Side-chain changes in a nanobody designed against a Chara braunii A/B barrel protein

The target is a stress-response A/B barrel domain-containing protein from Chara braunii, possibly one domain of it: MLRHVALLEMKDGTPDSAVAGILTELESLKRTLPAEVKLVNYTFGQDAGLVPSGNAHVAVVADFEDEDGYRAYQSNAEHQAIIKNFIIPHLRKLTTSQFIIKA

The starting binder is a 120-residue nanobody (VHH): EVQLVESGGGLVQAGGSLRLSCAASGFTVSDYIMTWYRQAPGKEREWVAAILSNGNTYYADSVKGRFTISRDNSKNTVYLQMNSLKPEDTAVYYCNVNIRRPGEPDKDYWGQGTQVTVSS

Here is the predicted structure of the unmutated complex.
Amino acid sequence: MLRHVALLEMKDGTPDSAVAGILTELESLKRTLPAEVKLVNYTFGQDAGLVPSGNAHVAVVADFEDEDGYRAYQSNAEHQAIIKNFIIPHLRKLTTSQFIIKA
Amino acid sequence: EVQLVESGGGLVQAGGSLRLSCAASGFTVSDYIMTWYRQAPGKEREWVAAILSNGNTYYADSVKGRFTISRDNSKNTVYLQMNSLKPEDTAVYYCNVNIRRPGEPDKDYWGQGTQVTVSS
Repeated sequence: MLRHVALLEMKDGTPDSAVAGILTELESLKRTLPAEVKLVNYTFGQDAGLVPSGNAHVAVVADFEDEDGYRAYQSNAEHQAIIKNFIIPHLRKLTTSQFIIKA
Repeated sequence: EVQLVESGGGLVQAGGSLRLSCAASGFTVSDYIMTWYRQAPGKEREWVAAILSNGNTYYADSVKGRFTISRDNSKNTVYLQMNSLKPEDTAVYYCNVNIRRPGEPDKDYWGQGTQVTVSS
């Protein structure tokens, strides 16, 4: 199983509604991603505010059966549109990692 | 010190091509989101293209399929290849990065811009 983690740091002054909009679009994407993505788990949320500073503002964790599923996710048109329209306008930094986990 | 220096602008006929360069210093381009903006006279500055630290690229609808953003990490430089240029592409083009220093608000850094003029 392949786990993809994305951590989004938003620009200072990004309104709460912009972060909420990202999460709403990701909920919609979760329901509409096609079977070729081979999605096993898809979890995301706003930072819980447990530390004073330094955390990313949004975290996304996606599990795929294999690398082909991850590649289909990356190229998915709805996913790309969310990134372009909802994320990029507010994004300061993106950090990602992909690693193998035993199911 | 963070600096961005754009170059490669000029006058070109419609249908022509230009390649813009953004030479960066004071930071590593592959660690940040690098963005091209443009501003036509009397209009607001608009987002054109972005390259993320992971290498993924995104484009405004008005330029998708015609413009390509890229980077050369060995030269710490970002490029905008502009093909099939139209008169509506006439603008000053700016390179941008947003950087947050420890203990400070984030800041947008801009170059001085390079003029692109597309004649019909």

The target site spans a helix (Gln80, Ile83, Lys84), strands (Glu9, Met10, Arg92, Lys93, Leu94) and loops (Lys11, Asp12, Ile88, Pro89, Leu91). Numbering is sequential along each chain and follows no antibody scheme. All structures and binding effects described here are computed rather than measured. Each round alters the baseline, the best design so far, which is initially the starting binder.

In round 1, serine in place of Asp106 probably binds worse than the baseline. Both residues, in CDR3, hydrogen-bond with the target's Asp12 through backbone and side chain. Serine removes a like-charge pairing with Asp12 but gives up packing against target Lys11 and Arg92. That loss may outweigh the relief, even though binder Pro105 now reaches Asp12 and binder Asp108 forms a salt bridge with Lys11. Asp106 stays.

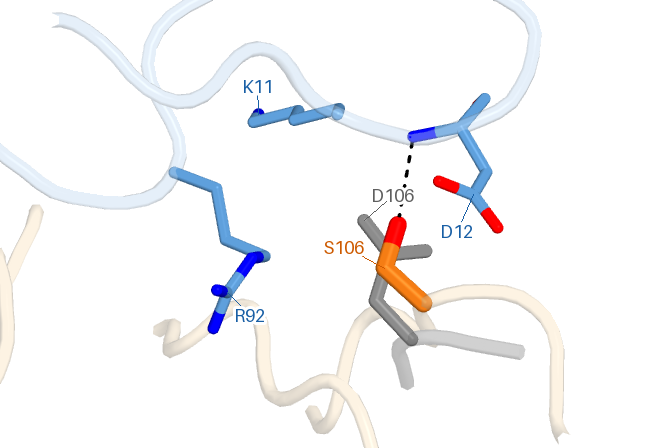
Serine in place of Asp106 near target Lys11, Asp12 and Arg92, with the old side chain gray, the new one orange and target residues blue. In every panel, a dashed line is a polar contact in that particular model; a bond that most other predictions lack is treated as absent in the text.

In round 2, asparagine in place of Asp106 is predicted to produce much looser binding. The variant cannot be placed reliably on the target. Asparagine nearly matches aspartate in size, so charge or hydrogen-bonding pattern is a likelier cause than bulk. The change is dropped.

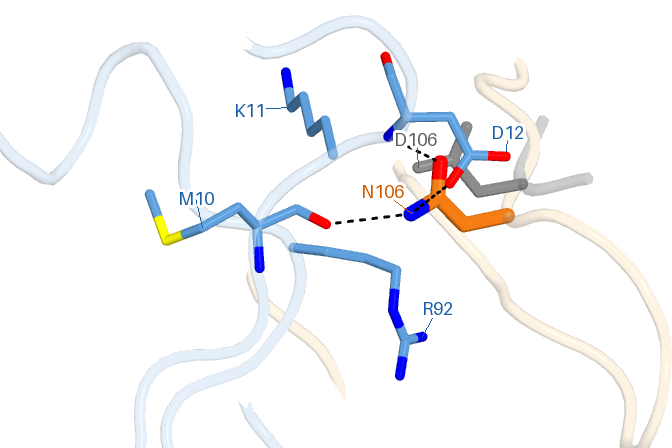
Asparagine in place of Asp106, with target Met10, Lys11, Asp12 and Arg92.

In round 3, the binder bearing tryptophan in place of Ile33 and tyrosine in place of Leu52 is predicted to underperform the baseline by a wide margin. Ile33, in CDR1, rests on target Leu91, and Leu52, in CDR2, on Ile88 and Leu94. The larger rings may crowd this hydrophobic patch, but no dependable binding arrangement emerges and their effects cannot be separated. Neither is kept.

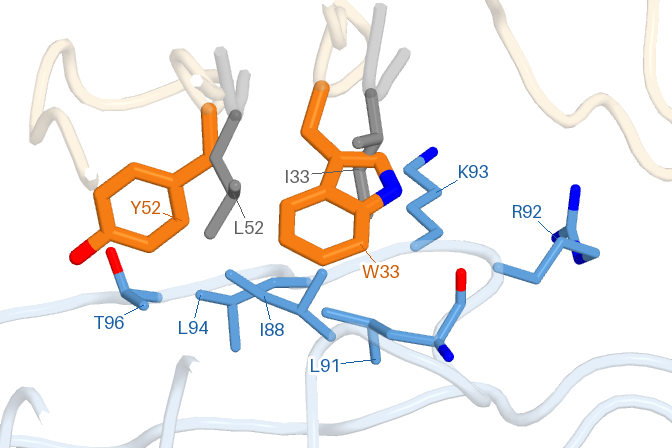
Tryptophan in place of Ile33 and tyrosine in place of Leu52, with target Ile88, Leu91, Leu94 and nearby residues.

In round 4, phenylalanine in place of Leu52 and tryptophan in place of Tyr58 make the predicted interaction stronger. Phe52 keeps the leucine's contacts with target Ile88 and Leu94 and adds Leu91. Trp58, also in CDR2, extends the tyrosine's packing on Ile83 and Ile88 to Gln80 and Lys84. The salt bridge from binder Asp108 to target Lys11 also appears. Broader coverage of nonpolar surface plausibly explains the gain, though neither change can be credited alone. Both enter the baseline.

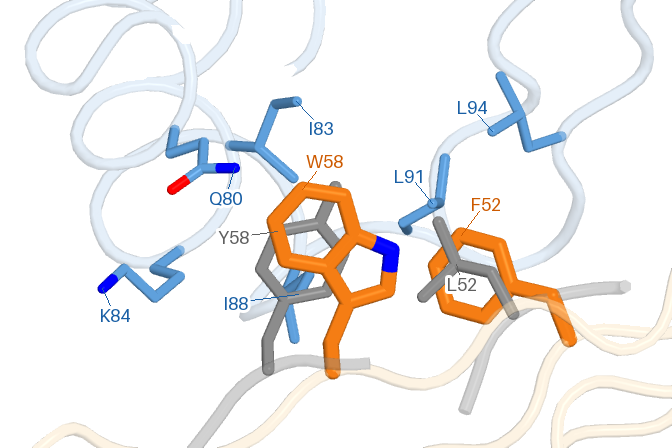
Phenylalanine in place of Leu52 and tryptophan in place of Tyr58, with target Gln80, Ile83, Lys84, Ile88, Leu91 and Leu94.

In round 5, aspartate in place of Asn98 leaves predicted affinity greatly diminished. Asn98, in CDR3, lies against the target's Lys11 and Arg92, where a negative charge might seem welcome, yet the variant finds no well-defined position. The cost of stripping water from a carboxylate may exceed any attraction. Asn98 is retained.

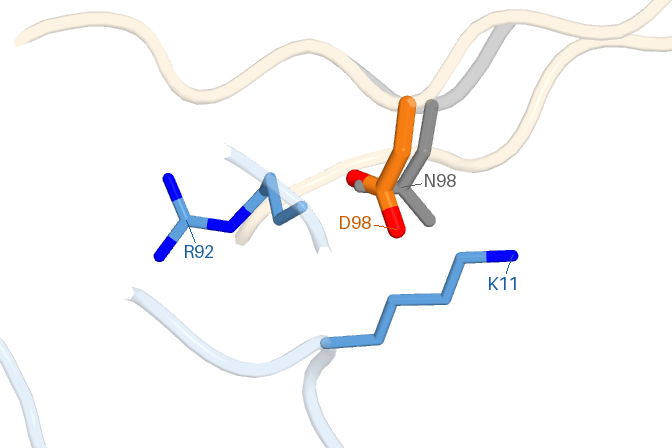
Aspartate in place of Asn98, with target Lys11 and Arg92.

In round 6, asparagine in place of Tyr32 stabilizes the modelled complex. Neither residue touches the target consistently, so the contacts do not explain the result. An indirect effect on the shape of CDR1 is possible. Asn32 is carried forward.

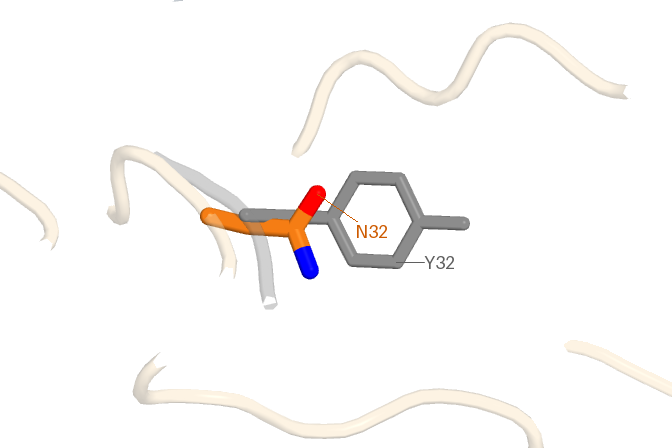
Asparagine in place of Tyr32, with no target residue close enough to be drawn.

In round 7, the variant with asparagine in place of Asp31 and proline in place of Asp106 probably binds far worse than the baseline. Its placement on the target is uncertain. Asp31, in CDR1, has no lasting target contact, whereas Asp106 hydrogen-bonds with the target's Asp12. Proline lacks a backbone NH and a polar side chain, making it the likelier cause, although it is not tested alone. Both changes are discarded.

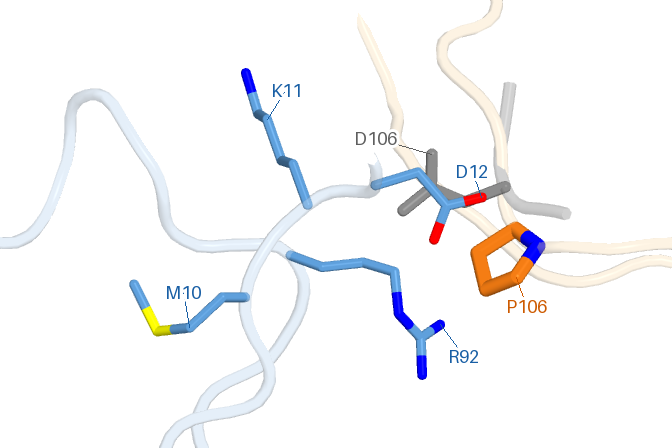
Proline in place of Asp106, with target Met10, Lys11, Asp12 and Arg92.

In round 8, valine in place of Ile33 is expected to produce much looser binding. In the current baseline, Ile33 packs against target Leu91 and Lys93. Valine, one carbon smaller, loses Leu91 and only grazes Arg92 and Lys93, which suggests that the isoleucine's full reach is needed. Ile33 stays.

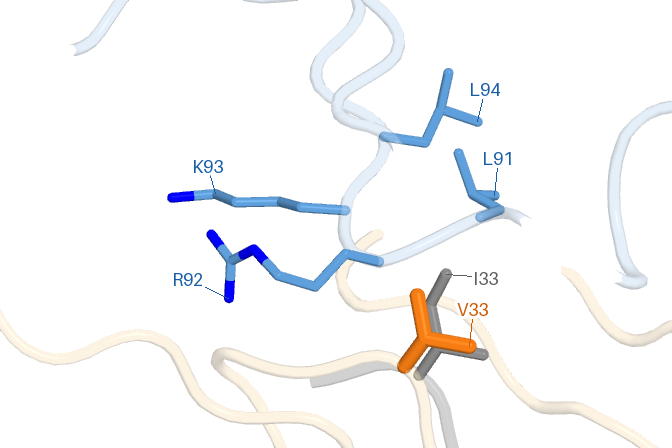
Valine in place of Ile33, with target Leu91, Arg92, Lys93 and Leu94.

In round 9, the binder bearing tryptophan in place of Ile33 falls far short of the baseline in predicted binding. The ring keeps target Leu91 and reaches Ile88, but loses Lys93, while binder Phe52 loses its own contact with Ile88. The two aromatics appear to compete for the same surface. The change is dropped.

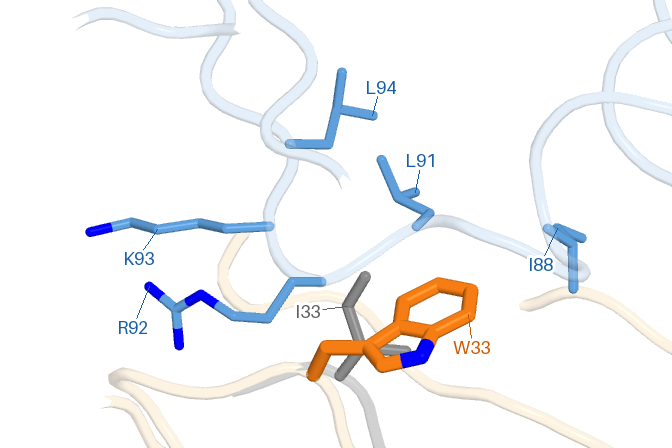
Tryptophan in place of Ile33, with target Ile88, Leu91, Arg92, Lys93 and Leu94.

In round 10, phenylalanine in place of Trp58 makes the predicted interaction much weaker. The smaller ring still meets target Gln80, Ile83 and Ile88 but no longer Lys84. The broad indole probably covers more of the helix, including the hydrocarbon stem of that lysine. Trp58 is retained.

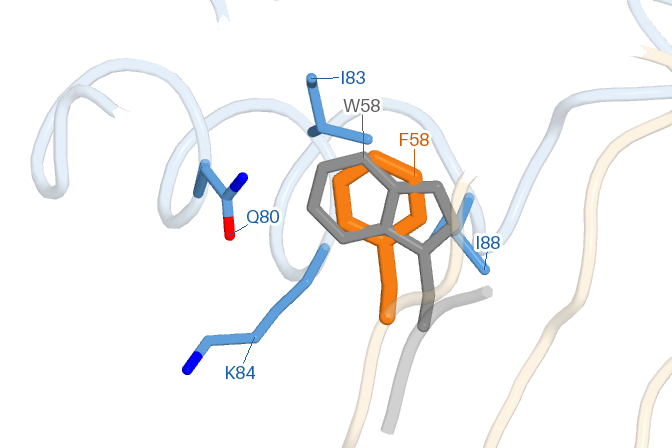
Phenylalanine in place of Trp58, with target Gln80, Ile83, Lys84 and Ile88.

In round 11, glutamate in place of Ile33 sharply diminishes computed affinity. Glutamate lies against the target's Lys93 without forming a salt bridge, and contact with Leu91 disappears. A charged group seems a poor substitute for hydrophobic packing here, even beside a lysine. The baseline is unchanged.

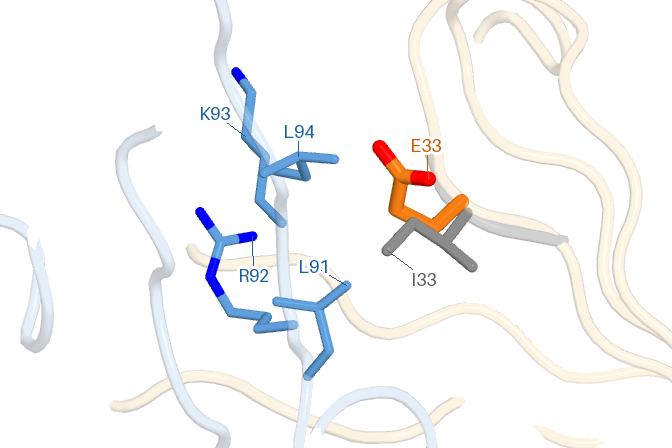
Glutamate in place of Ile33, with target Leu91, Arg92, Lys93 and Leu94.

In round 12, valine in place of Arg100 destabilizes the modelled complex. Arg100, in CDR3, pairs with target Asp12 in the starting design, but in this baseline it forms a salt bridge with Glu9 and lies along Arg92. The short, neutral valine loses the bridge and only brushes Arg92. A new contact between binder Ile33 and Arg92 apparently does not compensate, and Arg100 stays.

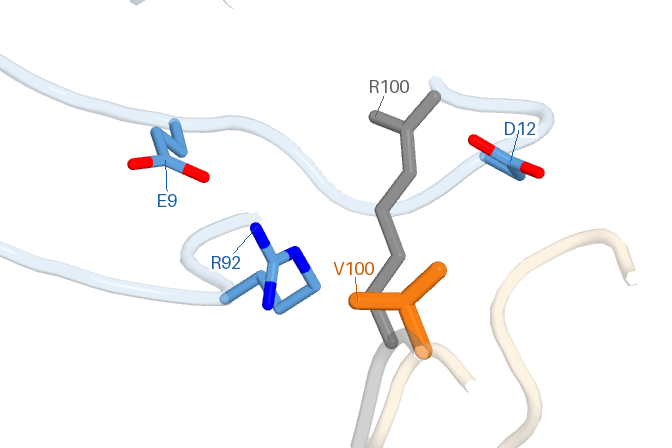
Valine in place of Arg100, with target Glu9, Asp12 and Arg92.

In round 13, the variant with glutamate in place of Ile99 and tyrosine in place of Arg100 probably binds far worse than the baseline. Tyr100 still packs against target Arg92 but cannot form the salt bridge to Glu9, and Glu99 loses the isoleucine's faint contact with Arg92. Binder Asp106 gains a salt bridge with Arg92 while losing its packing on Lys11. The missing Glu9 bridge would fit round 12, though Glu99 may also contribute. Neither change is kept.

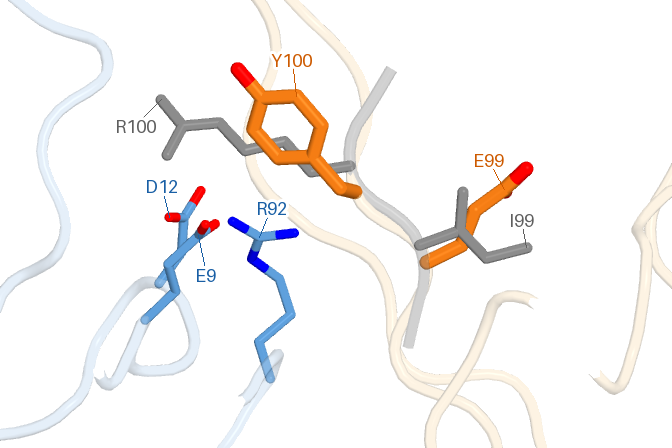
Glutamate in place of Ile99 and tyrosine in place of Arg100, with target Glu9, Asp12 and Arg92.

In round 14, leucine in place of Asp106 is predicted to produce much looser binding. No reliable complex is obtained. Leucine's side chain cannot hydrogen-bond to the backbone of the target's Asp12, and it probably suits these charged surroundings poorly. The change is dropped.

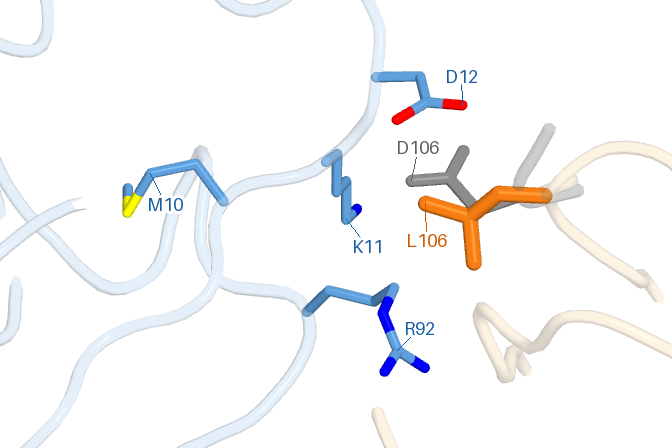
Leucine in place of Asp106, laid onto the baseline's pose, with target Met10, Lys11, Asp12 and Arg92.

In round 15, the binder bearing serine in place of Asp106 is predicted to outperform the baseline. As in round 1, serine keeps the hydrogen bonds with target Asp12, removes the like charge and loses Lys11 and Arg92, while binder Pro105 settles against Asp12. The outcome is reversed, however, in a binder that now carries Asn32, Phe52 and Trp58. Relief of repulsion may count for more in this setting, but the local contacts do not show why. Ser106 joins the baseline.

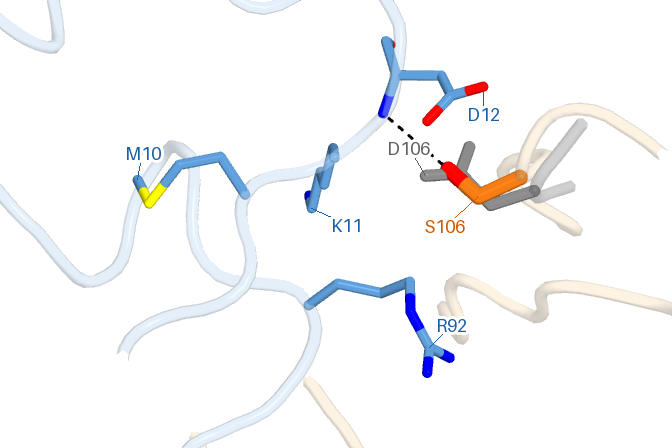
Serine in place of Asp106, with target Met10, Lys11, Asp12 and Arg92.

In round 16, proline in place of Ile33 makes the predicted interaction much weaker. Ile33 now packs against target Leu91 and Arg92, and proline keeps only Arg92, although binder Asn98 gains a backbone hydrogen bond to that residue. Like valine and glutamate, proline misses Leu91, and it may also strain the backbone. Ile33 stays.

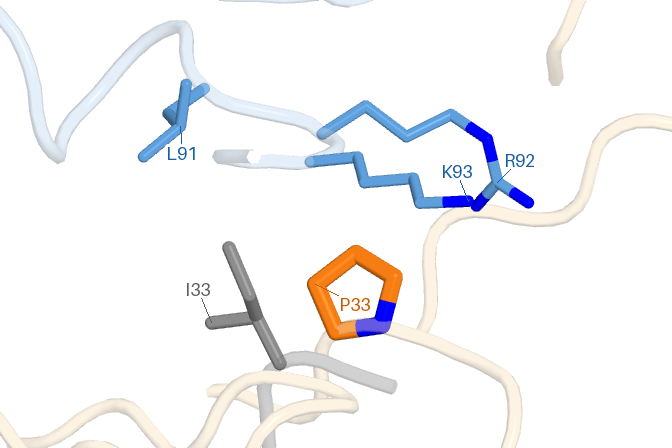
Proline in place of Ile33, with target Leu91, Arg92 and Lys93.

In round 17, valine in place of Trp58 leaves predicted affinity greatly diminished. The variant has no convincing placement on the target. Valine is presumably too small to span the target surface from Gln80 to Ile88, in line with the result for phenylalanine. Trp58 is retained.

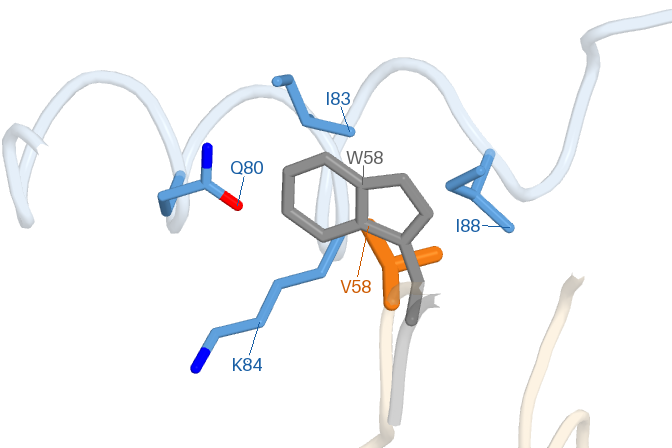
Valine in place of Trp58, with target Gln80, Ile83, Lys84 and Ile88.

In round 18, tyrosine in place of Trp58 and aspartate in place of Ser106 together destabilize the modelled complex. Both restore starting residues. Tyr58 touches the same target residues as tryptophan, though with a smaller ring. Asp106 regains target Lys11 and Arg92 but again sets its charge beside Asp12, with which binder Pro105 loses contact. Round 15 suggests that the aspartate accounts for at least part of the loss, leaving the tyrosine's share unknown. Neither is kept.

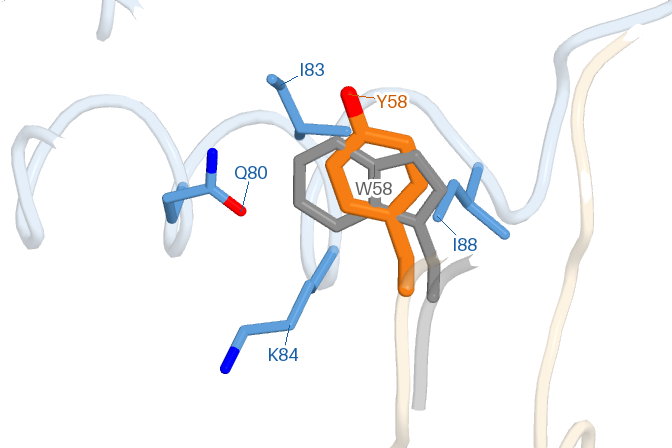
Tyrosine in place of Trp58, with target Gln80, Ile83, Lys84 and Ile88.

In round 19, leucine in place of Tyr59 probably binds about as well as the baseline. Both side chains, in CDR2, make only glancing contact with the target's Lys84, consistent with a position at the edge of the interface. Tyr59 stays.

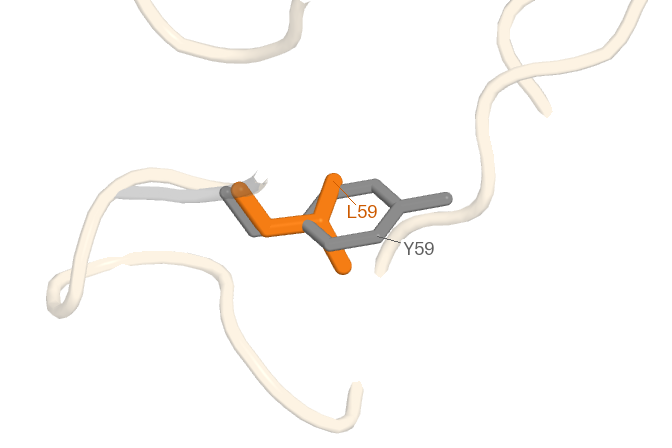
Leucine in place of Tyr59, with no target residue close enough to be drawn.

The best design overall is that of round 15, which differs from the start by Asn32, Phe52, Trp58 and Ser106. Its interface is modelled with confidence, and it is predicted to bind far better than the starting binder.

Its sequence is: EVQLVESGGGLVQAGGSLRLSCAASGFTVSDNIMTWYRQAPGKEREWVAAIFSNGNTWYADSVKGRFTISRDNSKNTVYLQMNSLKPEDTAVYYCNVNIRRPGEPSKDYWGQGTQVTVSS

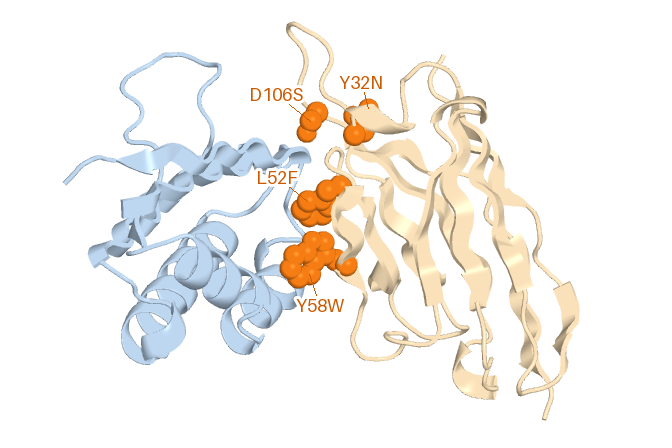
The final complex, with the target pale blue, the binder pale orange and side chains that differ from the start as orange spheres.

The predictions favor a binder that covers the target's hydrophobic patch and helix with closely fitted side chains. Isoleucine at binder position 33 meets Leu91, phenylalanine at 52 covers Ile88, Leu91 and Leu94, and tryptophan at 58 spans Gln80, Ile83, Lys84 and Ile88. The binder's framework Trp47 and Asp61, neither of them varied, add packing on Lys84 and Ile88 and a salt bridge to Lys84.

On the charged side of the site, the predictions favor neutral asparagine at binder position 98 against target Lys11 and Arg92, and arginine at 100 to pair with Glu9. Position 106 suits a small hydrogen-bonding residue beside Asp12, with serine preferred to aspartate only in the later background. Binder Pro105 packs against Asp12, and Asp108 pairs with Lys11. Asparagine is favored at 32 for reasons the contacts do not reveal, while 59 tolerates leucine. The changes to avoid are smaller, bulkier or acidic residues at 33, smaller side chains at 58, aspartate at 98, loss of the arginine at 100, and asparagine, leucine or probably proline at 106.